Designing a minibinder for a bacterial GIY-YIG nuclease family protein

The target is a bacterial protein of the GIY-YIG nuclease family, and the sequence used here may be one domain of it.

Target sequence: MARTFSSLVRKQARELQAHSRNRLSLDPLYYVYALLDPRKPGSYLYTVGDKVVAFDHEPFYVGKGKGRRMYQHLEGCNLRGTHRKVQKINAIERAGYAPIVRQLSKEEPEATALAKEILLIAAVGRADLKSGPLTNHSDGGEGPAGQIISP

The starting binder is a helical protein of 67 residues: LARALERVAKLADRNPDQGARILKAMVEFYGSGLSEEDLEEVLRVARRFPPPVYREVVRALERVRSQ

Predicted complex (target, then binder):
């Protein structure tokens, strides 16, 4: 609501840099999410700058998404392959559980979501780097298509 | 923070505009937790960008530090 006067004037002053609102919904918005392992309840605290991110189960994946993206990992057609995330999901389901899906942010500008994704992956740590429990194969930040990056 | 900045530098090699936006957002989200060493590393990464972008990162750093 606070965008009446500022949506036109401040948008011109700031908006050569692109801006987000319904009029400006040409810029897609994204959220950050995590997948948690229900077999590993506990208190998992991760410091990001002056903030603490807390989970009640061990996180095993951090991602950026829009719409149903955070649930698509659990669809059967997406559970084929050798990605550590997929192997973890299959193991959870074989044990009689379902992965926990947790949205970590509201929908926000892509660069903000990417920044949070990258910071969270670094703070939680990747299993393939022996720095934490995440099955992520990259440090995040792949852009709008969600493409897998090379290390 | 160092690993995150390393990642941003790699992204900027492929897409400088996106890398710059990510770095600025990262500084803003990270907040007042930047050590002097972190600040130096942010500036080192920011120097890879054209001067207008570098200045935007510096302004973001100034906002965060003034909190």
């Amino acid at each position: 609501m606070a965008r009446t006067f500022s949506s036109l004037v401040r948008k011109q002053a700031r908006e050569l840099q692109a801006h987000s609102r319904n009029r400006l919904s040409l810029d897609p918005l994204y959220y950050v999410y995590a997948l948690l392992d229900p077999r590993k309840p506990g208190s998992y605290l991760y410091t990001v700058g002056d903030k603490v991110v807390a989970f009640d189960h061990e996180p095993f994946y951090v991602g950026k998404g829009k719409g149903r993206r955070m649930y698509q990992h659990l669809e059967g057609c997406n559970l084929r392959g050798t990605h550590r995330k997929v192997q973890k999901i299959n193991a959870i389901e074989r044990a009689g559980y379902a992965p926990i899906v947790r949205q970590l942010s509201k929908e926000e500008p892509e660069a903000t979501a990417l920044a949070k994704e990258i910071l969270l992956i670094a703070a939680v740590g990747r299993a393939d780097l022996k720095s934490g429990p995440l099955t992520n194969h990259s440090d995040g930040g792949e852009g709008p298509a969600g493409q897998i990056i090379s290390p | 923070l160092a690993r995150a900045l390393e990642r941003v530098a790699k992204l900027a090699d492929r897409n400088p505009d996106q890398g710059a936006r990510i770095l600025k957002a990262m500084v803003e989200f990270y907040g007042s937790g930047l050590s002097e060493e972190d600040l130096e590393e942010v500036l080192r990464v920011a120097r890879r960008f054209p001067p207008p972008v570098y200045r935007e990162v510096v302004r973001a750093l100034e906002r965060v530090r003034s909190q």

The site centers on a target helix running through E110 to A122. Beside it lie a turn between strands, V48 to K51, and a loop, S138 to E142. The binder meets this surface with its first two helices.

All structures and effects on binding here come from computation, not from experiment. Each trial makes a mutation in the parent sequence, meaning the best binder so far, and is judged against it.

The first trial is M26V. M26, in the binder's second helix, rests against target A115, I118 and L119. True or false: the variant is predicted to outperform the parent sequence? False, the two roughly tie. The shorter valine keeps A115 and L119 but loses I118, which this background seems to tolerate. The methionine stays.

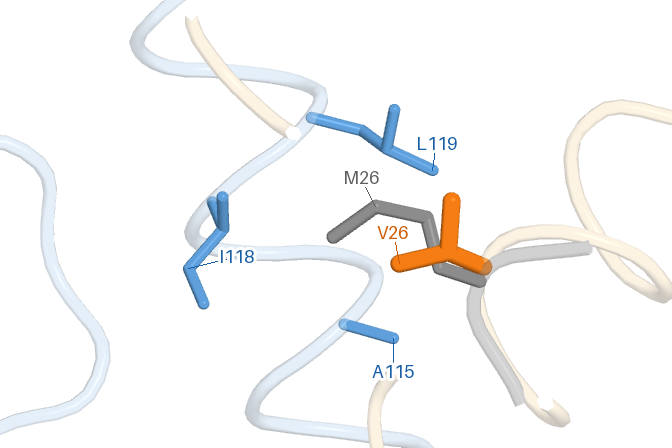
M26V beside target A115, I118 and L119, with the old side chain gray, the new one orange and target residues blue. These views use one predicted model apiece and draw its polar contacts as dashes; the description keeps to bonds found in a majority of the models.

R59E reverses a charge in the binder's fourth helix, where the arginine has no lasting contact with the target. Is predicted binding increased, decreased or unchanged? Essentially unchanged. The glutamate also finds no partner, so this position is probably too remote to matter. R59 remains.

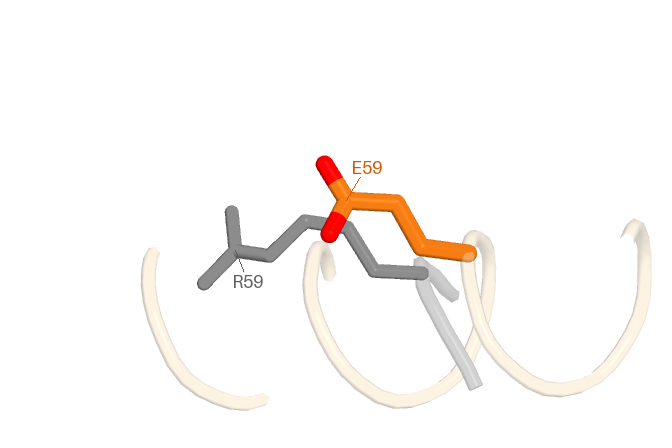
R59E, with no target residue near enough to be drawn.

Q18F replaces a second-helix glutamine that hydrogen-bonds to target E110. How would you describe its predicted impact on binding? Negligible, most likely. The ring lies against target E110, A111 and L114, while binder L11 loses touch with target G141. The new packing may simply offset what is lost, and the mutation is not kept.

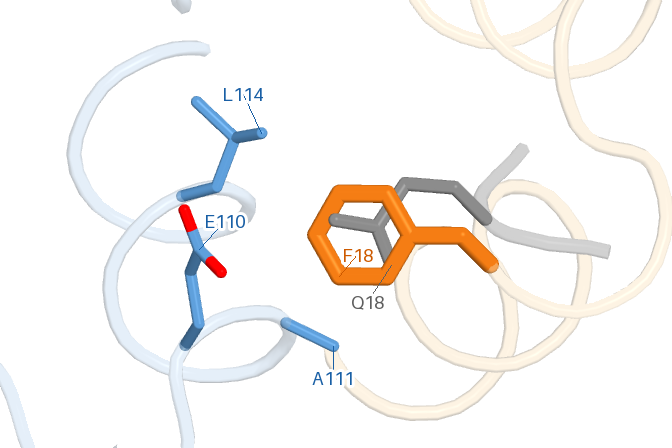
Q18F with target E110, A111 and L114.

L1F changes the binder's first residue, a leucine that only grazes target L119. Would it be expected to mature affinity? No, predicted affinity erodes. The phenylalanine makes no persistent contact, perhaps because a rigid ring cannot settle against this surface, and it is set aside.

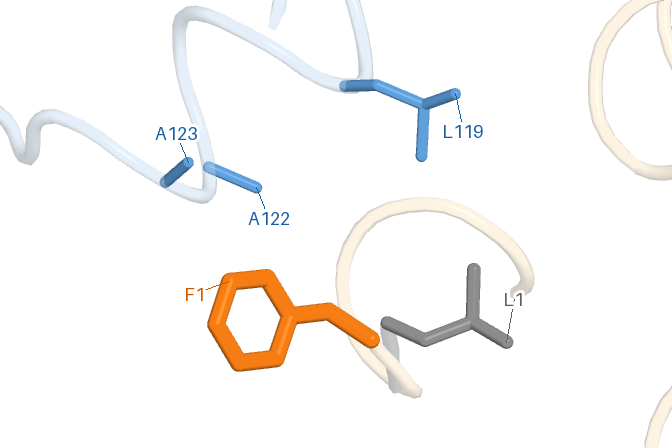
L1F near target L119, A122 and A123.

G31I alters the loop after the binder's second helix, where the glycine brushes target D50 and K51. True or false: this variant should bind better in the model? False, it underperforms. Isoleucine gains no stable contact. Binder A4 reaches target L119, but binder R3 and F29 lose packing with target D139 and K51, respectively. Glycine allows backbone angles that isoleucine resists, and the turn may need them.

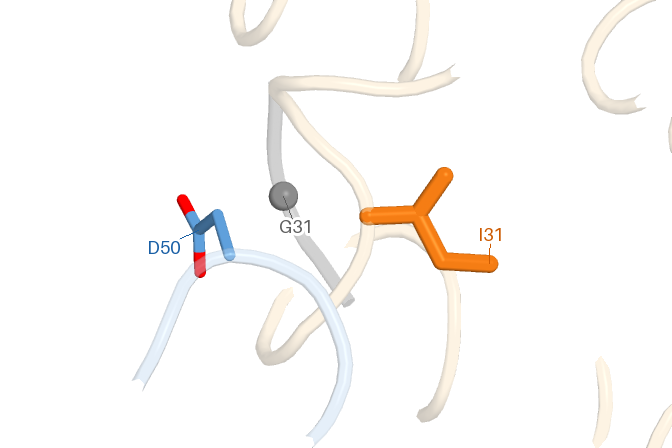
G31I next to target D50.

L11G removes a first-helix side chain that leans on target G141. Does computed binding rise, fall or hold? It falls. The glycine only skims target I148. A plausible reason is that glycine both destabilizes a helix and leaves no nonpolar side chain to fill the space. L11 stays.

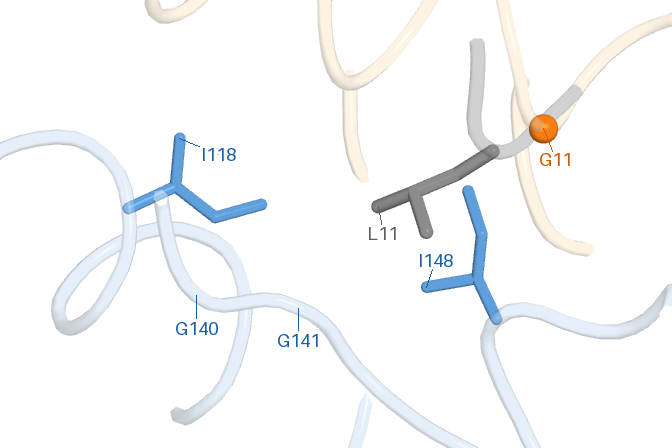
L11G with target I118, G140, G141 and I148.

L1M returns to the leucine at the fringe of target L119. What is its likely impact on binding? Positive, by the prediction. Methionine makes fuller contact with L119, although binder Q18 loses its hydrogen bond to target E110. A flexible, unbranched chain may reach a surface that leucine and phenylalanine fit poorly. L1M joins the parent sequence.

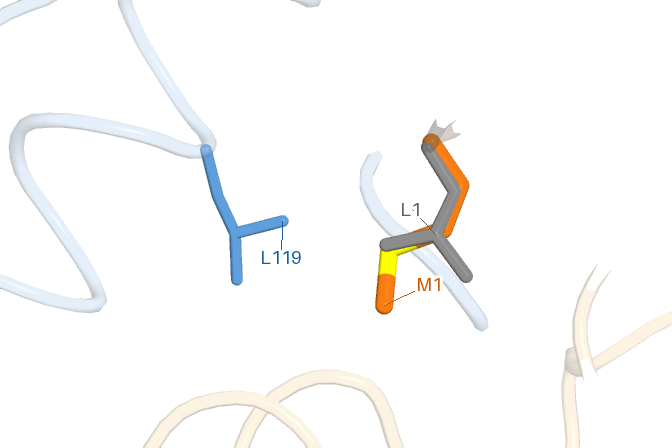
L1M beside target L119.

R3H changes a first-helix arginine that lies against target D139 and forms a salt bridge with it, despite the like charge of target R126 nearby. Is this predicted to be an affinity-maturing mutation? No, it erodes affinity. Histidine still touches D139 and hydrogen-bonds to it, but the salt bridge goes, as does the contact of binder L11 with target G141. A mostly neutral histidine seems a poor substitute for a full charge.

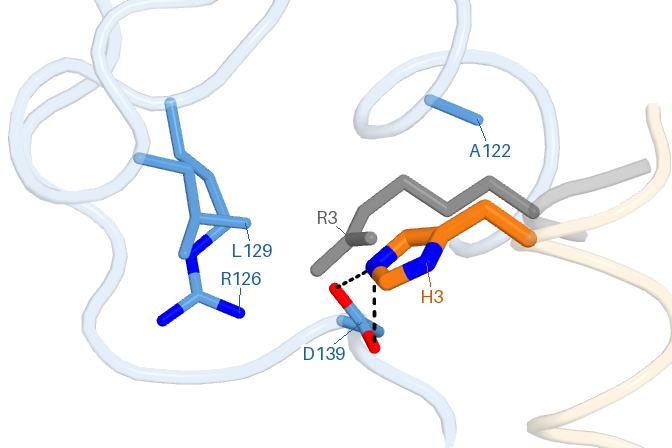
R3H among target A122, R126, L129 and D139.

A25T enlarges a second-helix alanine that, in the current parent sequence, lightly touches target A111, T112 and A115. True or false: the prediction favors the variant? False, it underperforms by a wide margin. Threonine presses against T112 and A115, and contacts shift throughout the interface. Binder A4 and I22 gain contact with target I118, and A4 with L119, but I22 leaves target A111, binder F29 leaves target V48, and binder R3 loses packing with target D139. The branched side chain probably wedges the helices out of their preferred fit.

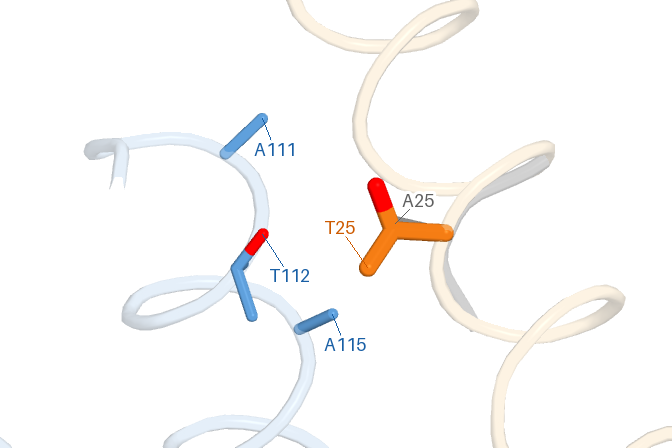
A25T facing target A111, T112 and A115.

L11V shortens the binder leucine that meets target G141. Would you class predicted binding as increased, decreased or unchanged? About unchanged, even though valine has no consistent target contact. The G141 contact therefore looks dispensable, and glycine's penalty may have come from having no side chain at all. The parent sequence keeps leucine.

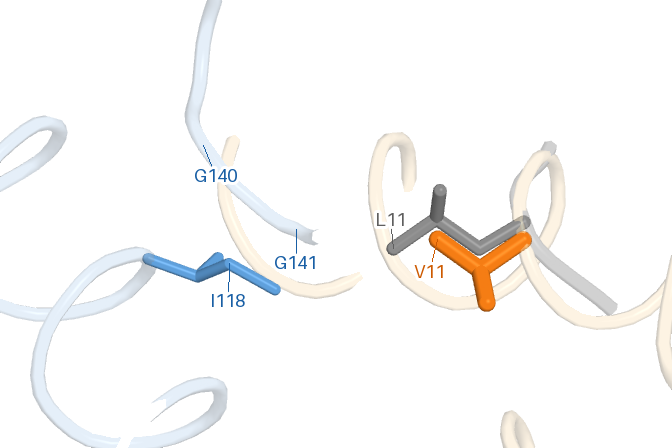
L11V with target I118, G140 and G141.

Y30M replaces a second-helix tyrosine that nestles against target V48, G49 and L119 and shares a backbone hydrogen bond with target D50. How much impact is expected on binding? Very little. Methionine preserves all these interactions, suggesting that nonpolar bulk and backbone position matter more than the ring or its hydroxyl. Y30 is retained.

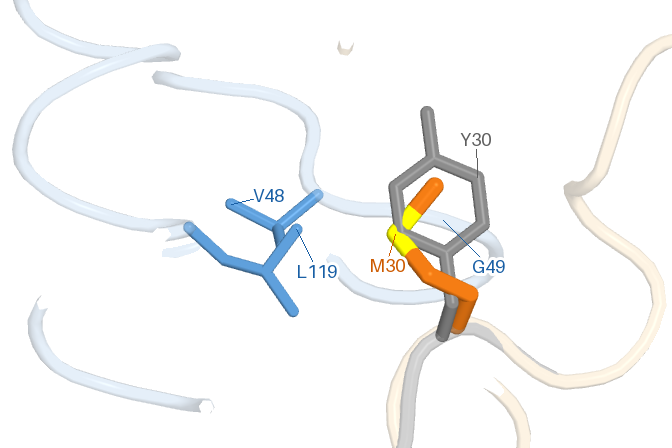
Y30M with target V48, G49 and L119, the old binder overlaid on the new pose.

R7D reverses a charge in the binder's first helix. The arginine lies along target I118 and D139, hydrogen-bonds to the backbone of G140 and forms a salt bridge with E142. Would this mature affinity in the model? No, predicted affinity drops sharply, and the variant cannot be placed reliably on the target. Aspartate is presumably too short to replace those contacts, and its negative charge would face an acidic loop.

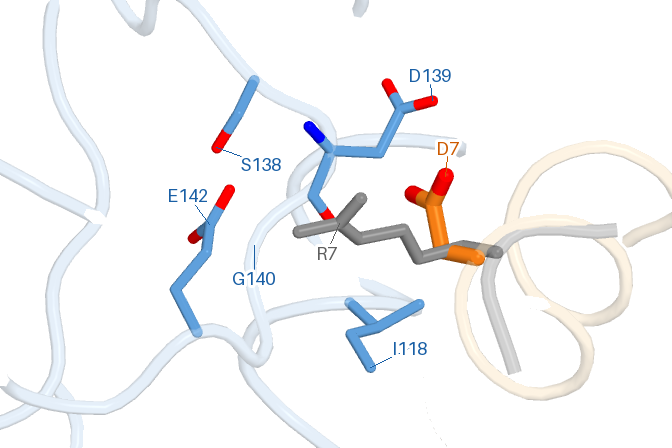
R7D overlaid on the earlier design's pose, with target I118, S138, D139, G140 and E142.

I22W changes a second-helix isoleucine seated against target A111, L114 and A115. True or false: tryptophan is predicted to outperform it? False, it does far worse. No trustworthy bound arrangement emerges, so its contacts are unknown. The likely problem is a large ring system in a space suited to a compact side chain.

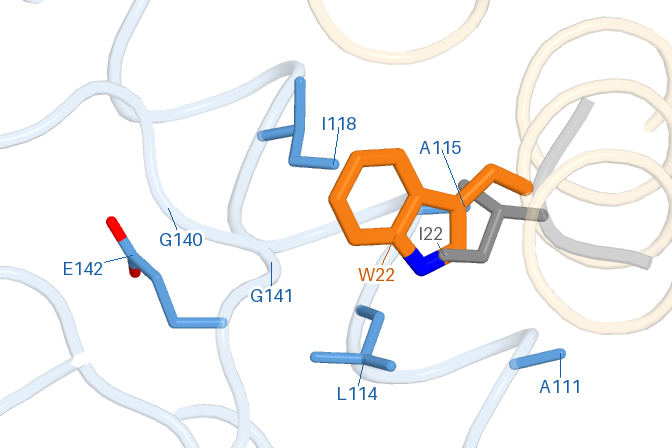
I22W overlaid on the earlier design's pose, with target A111, L114, A115, I118 and G140 to E142.

I22F puts a smaller aromatic residue at the same spot, over target A111, L114 and A115. Does predicted binding go up, go down or stay level? It goes down steeply. The ring keeps L114 and A115 and reaches target I118 and I149, but leaves A111. Binder R7 loses its packing with target D139 and its salt bridge to E142, and binder L11 loses target G141. Extra bulk appears to displace the first helix from the target loop, so I22 stays.

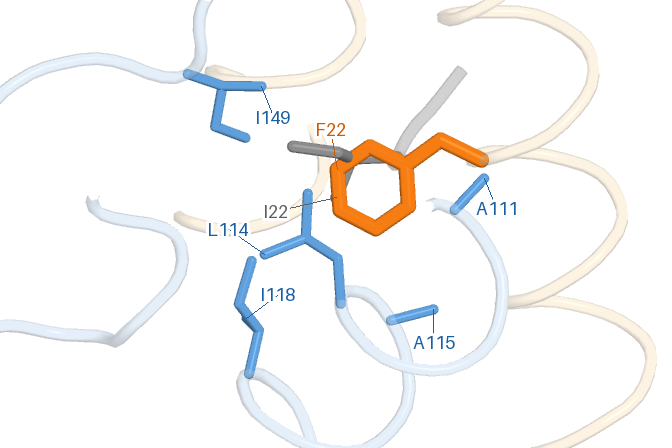
I22F with target A111, L114, A115, I118 and I149.

F29W enlarges a ring near the end of the binder's second helix. The phenylalanine sits among target V48, K51, K116 and L119, with a backbone hydrogen bond to K51. How would you describe the predicted impact? Positive, most likely. Tryptophan keeps all of this and also reaches target L120, suggesting that this pocket has room to fill. The parent sequence now carries L1M/F29W.

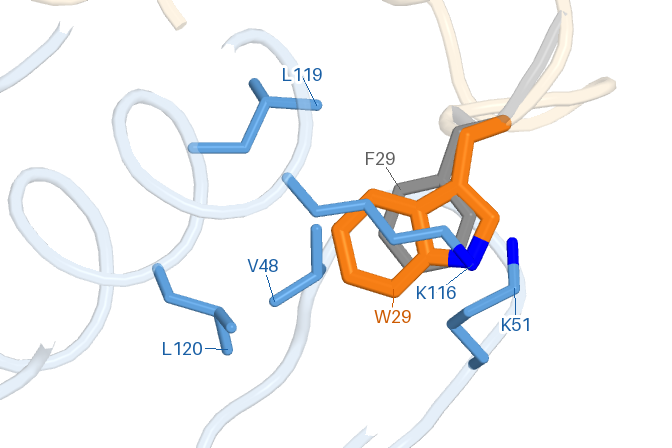
F29W among target V48, K51, K116, L119 and L120.

M26V comes up again in this new background, where the methionine still covers target A115, I118 and L119. Is it expected to mature affinity? No, this time predicted affinity erodes. Valine loses I118 just as it did before, so the contacts alone do not explain the difference. A mutation tolerated in one sequence can evidently be costly in a close relative.

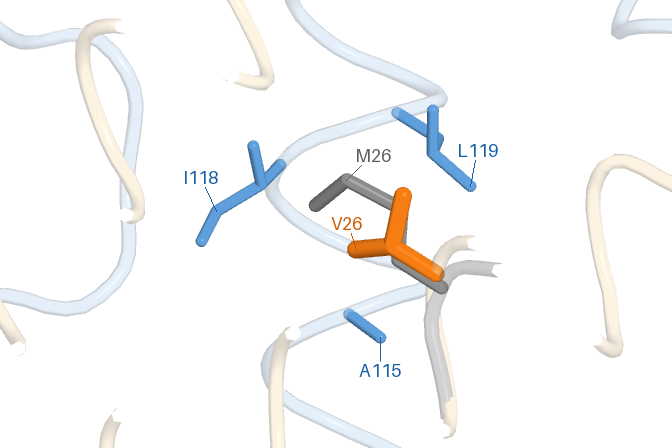
M26V with target A115, I118 and L119.

Q18F also returns, with the glutamine now only brushing target E110, A111 and L114. True or false: the variant is predicted to beat the parent sequence? False, they are again about level. The ring sits more firmly on those residues, and binder M1 regains its intermittent contact with target L119. Added packing at this edge seems to earn little, and Q18 stays.

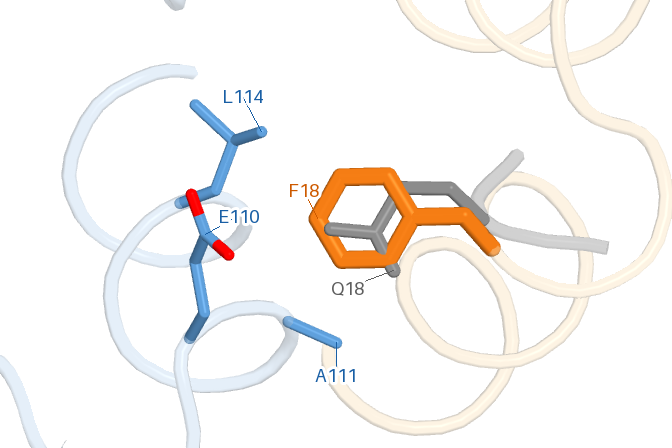
Q18F beside target E110, A111 and L114.

M26I offers another substitute for the methionine that spans target A115, I118 and L119. Is computed binding increased, decreased or unchanged? Greatly decreased. Isoleucine holds only L119. Binder M1 and A4 gain target L119 and binder R3 gains target A122, but binder W29 loses target L120, and binder Y30 and S32 lose backbone hydrogen bonds with target D50. Like valine, isoleucine branches near the backbone and may lack methionine's reach, though here the whole binder also seems to shift.

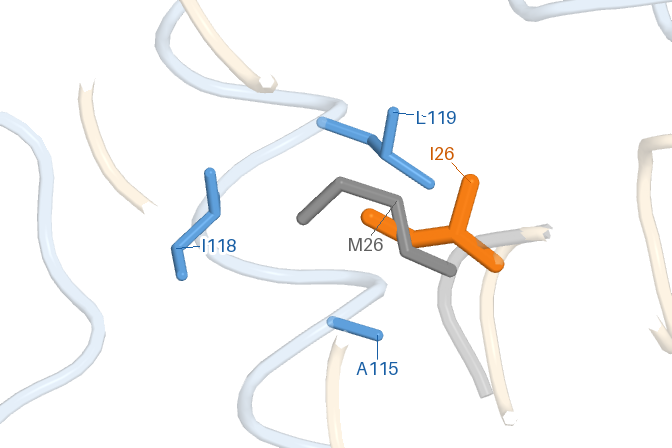
M26I with target A115, I118 and L119.

A4E changes a first-helix alanine in light contact with target I118, L119 and A122. What impact on binding would you predict? Negative, most likely. Glutamate lies against I118 and A122, while binder R7 and M26 both lose I118. It probably crowds these neighbors and puts a charge against a nonpolar surface. The alanine is kept.

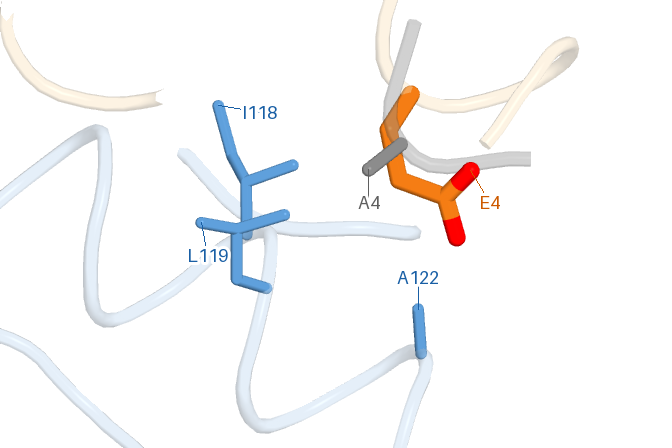
A4E facing target I118, L119 and A122.

The best design overall carries L1M/F29W. It is predicted to bind better than the starting sequence, and its interface is modelled with confidence.

Final sequence: MARALERVAKLADRNPDQGARILKAMVEWYGSGLSEEDLEEVLRVARRFPPPVYREVVRALERVRSQ

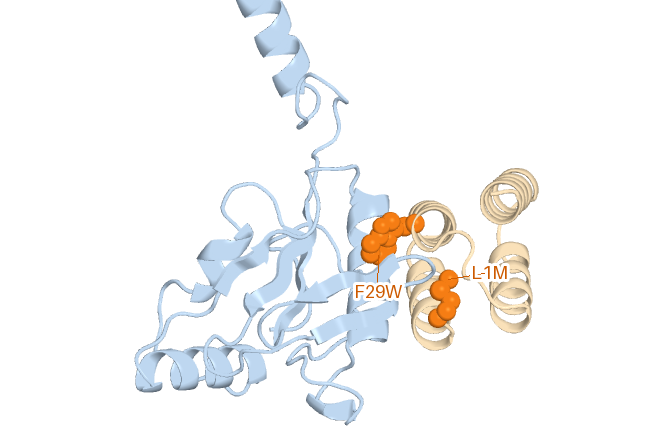
The final complex, with the target pale blue, the binder pale orange and the side chains changed by L1M/F29W as orange spheres.

What does this target want from a binder? The predictions favor a closely fitted nonpolar face against its helix. On the binder, that means a compact isoleucine at 22 over target A111, L114 and A115, a flexible methionine at 26 across A115, I118 and L119, and small alanines at 4 and 25. Position 29 is where a larger ring pays, with tryptophan reaching target L120. Methionine is also favored at position 1, although its contact with target L119 comes and goes.

Polar contacts flank that face. The predictions favor binder arginines at 3 and 7 for the target loop bearing D139 and E142. At the other end, binder positions 29, 30 and 32 make backbone hydrogen bonds with target K51 and D50, with glycine preferred at 31 and either tyrosine or methionine serving at 30. Positions 18 and 59 tolerate the changes tried, and 11 accepts valine.

The predictions argue against aromatic bulk at binder positions 1 and 22, side chains branched near the backbone at 25, 26 and 31, acids at 4 and 7, histidine at 3 and glycine at 11. A new contact is of doubtful value when it pushes the neighboring ones out of place.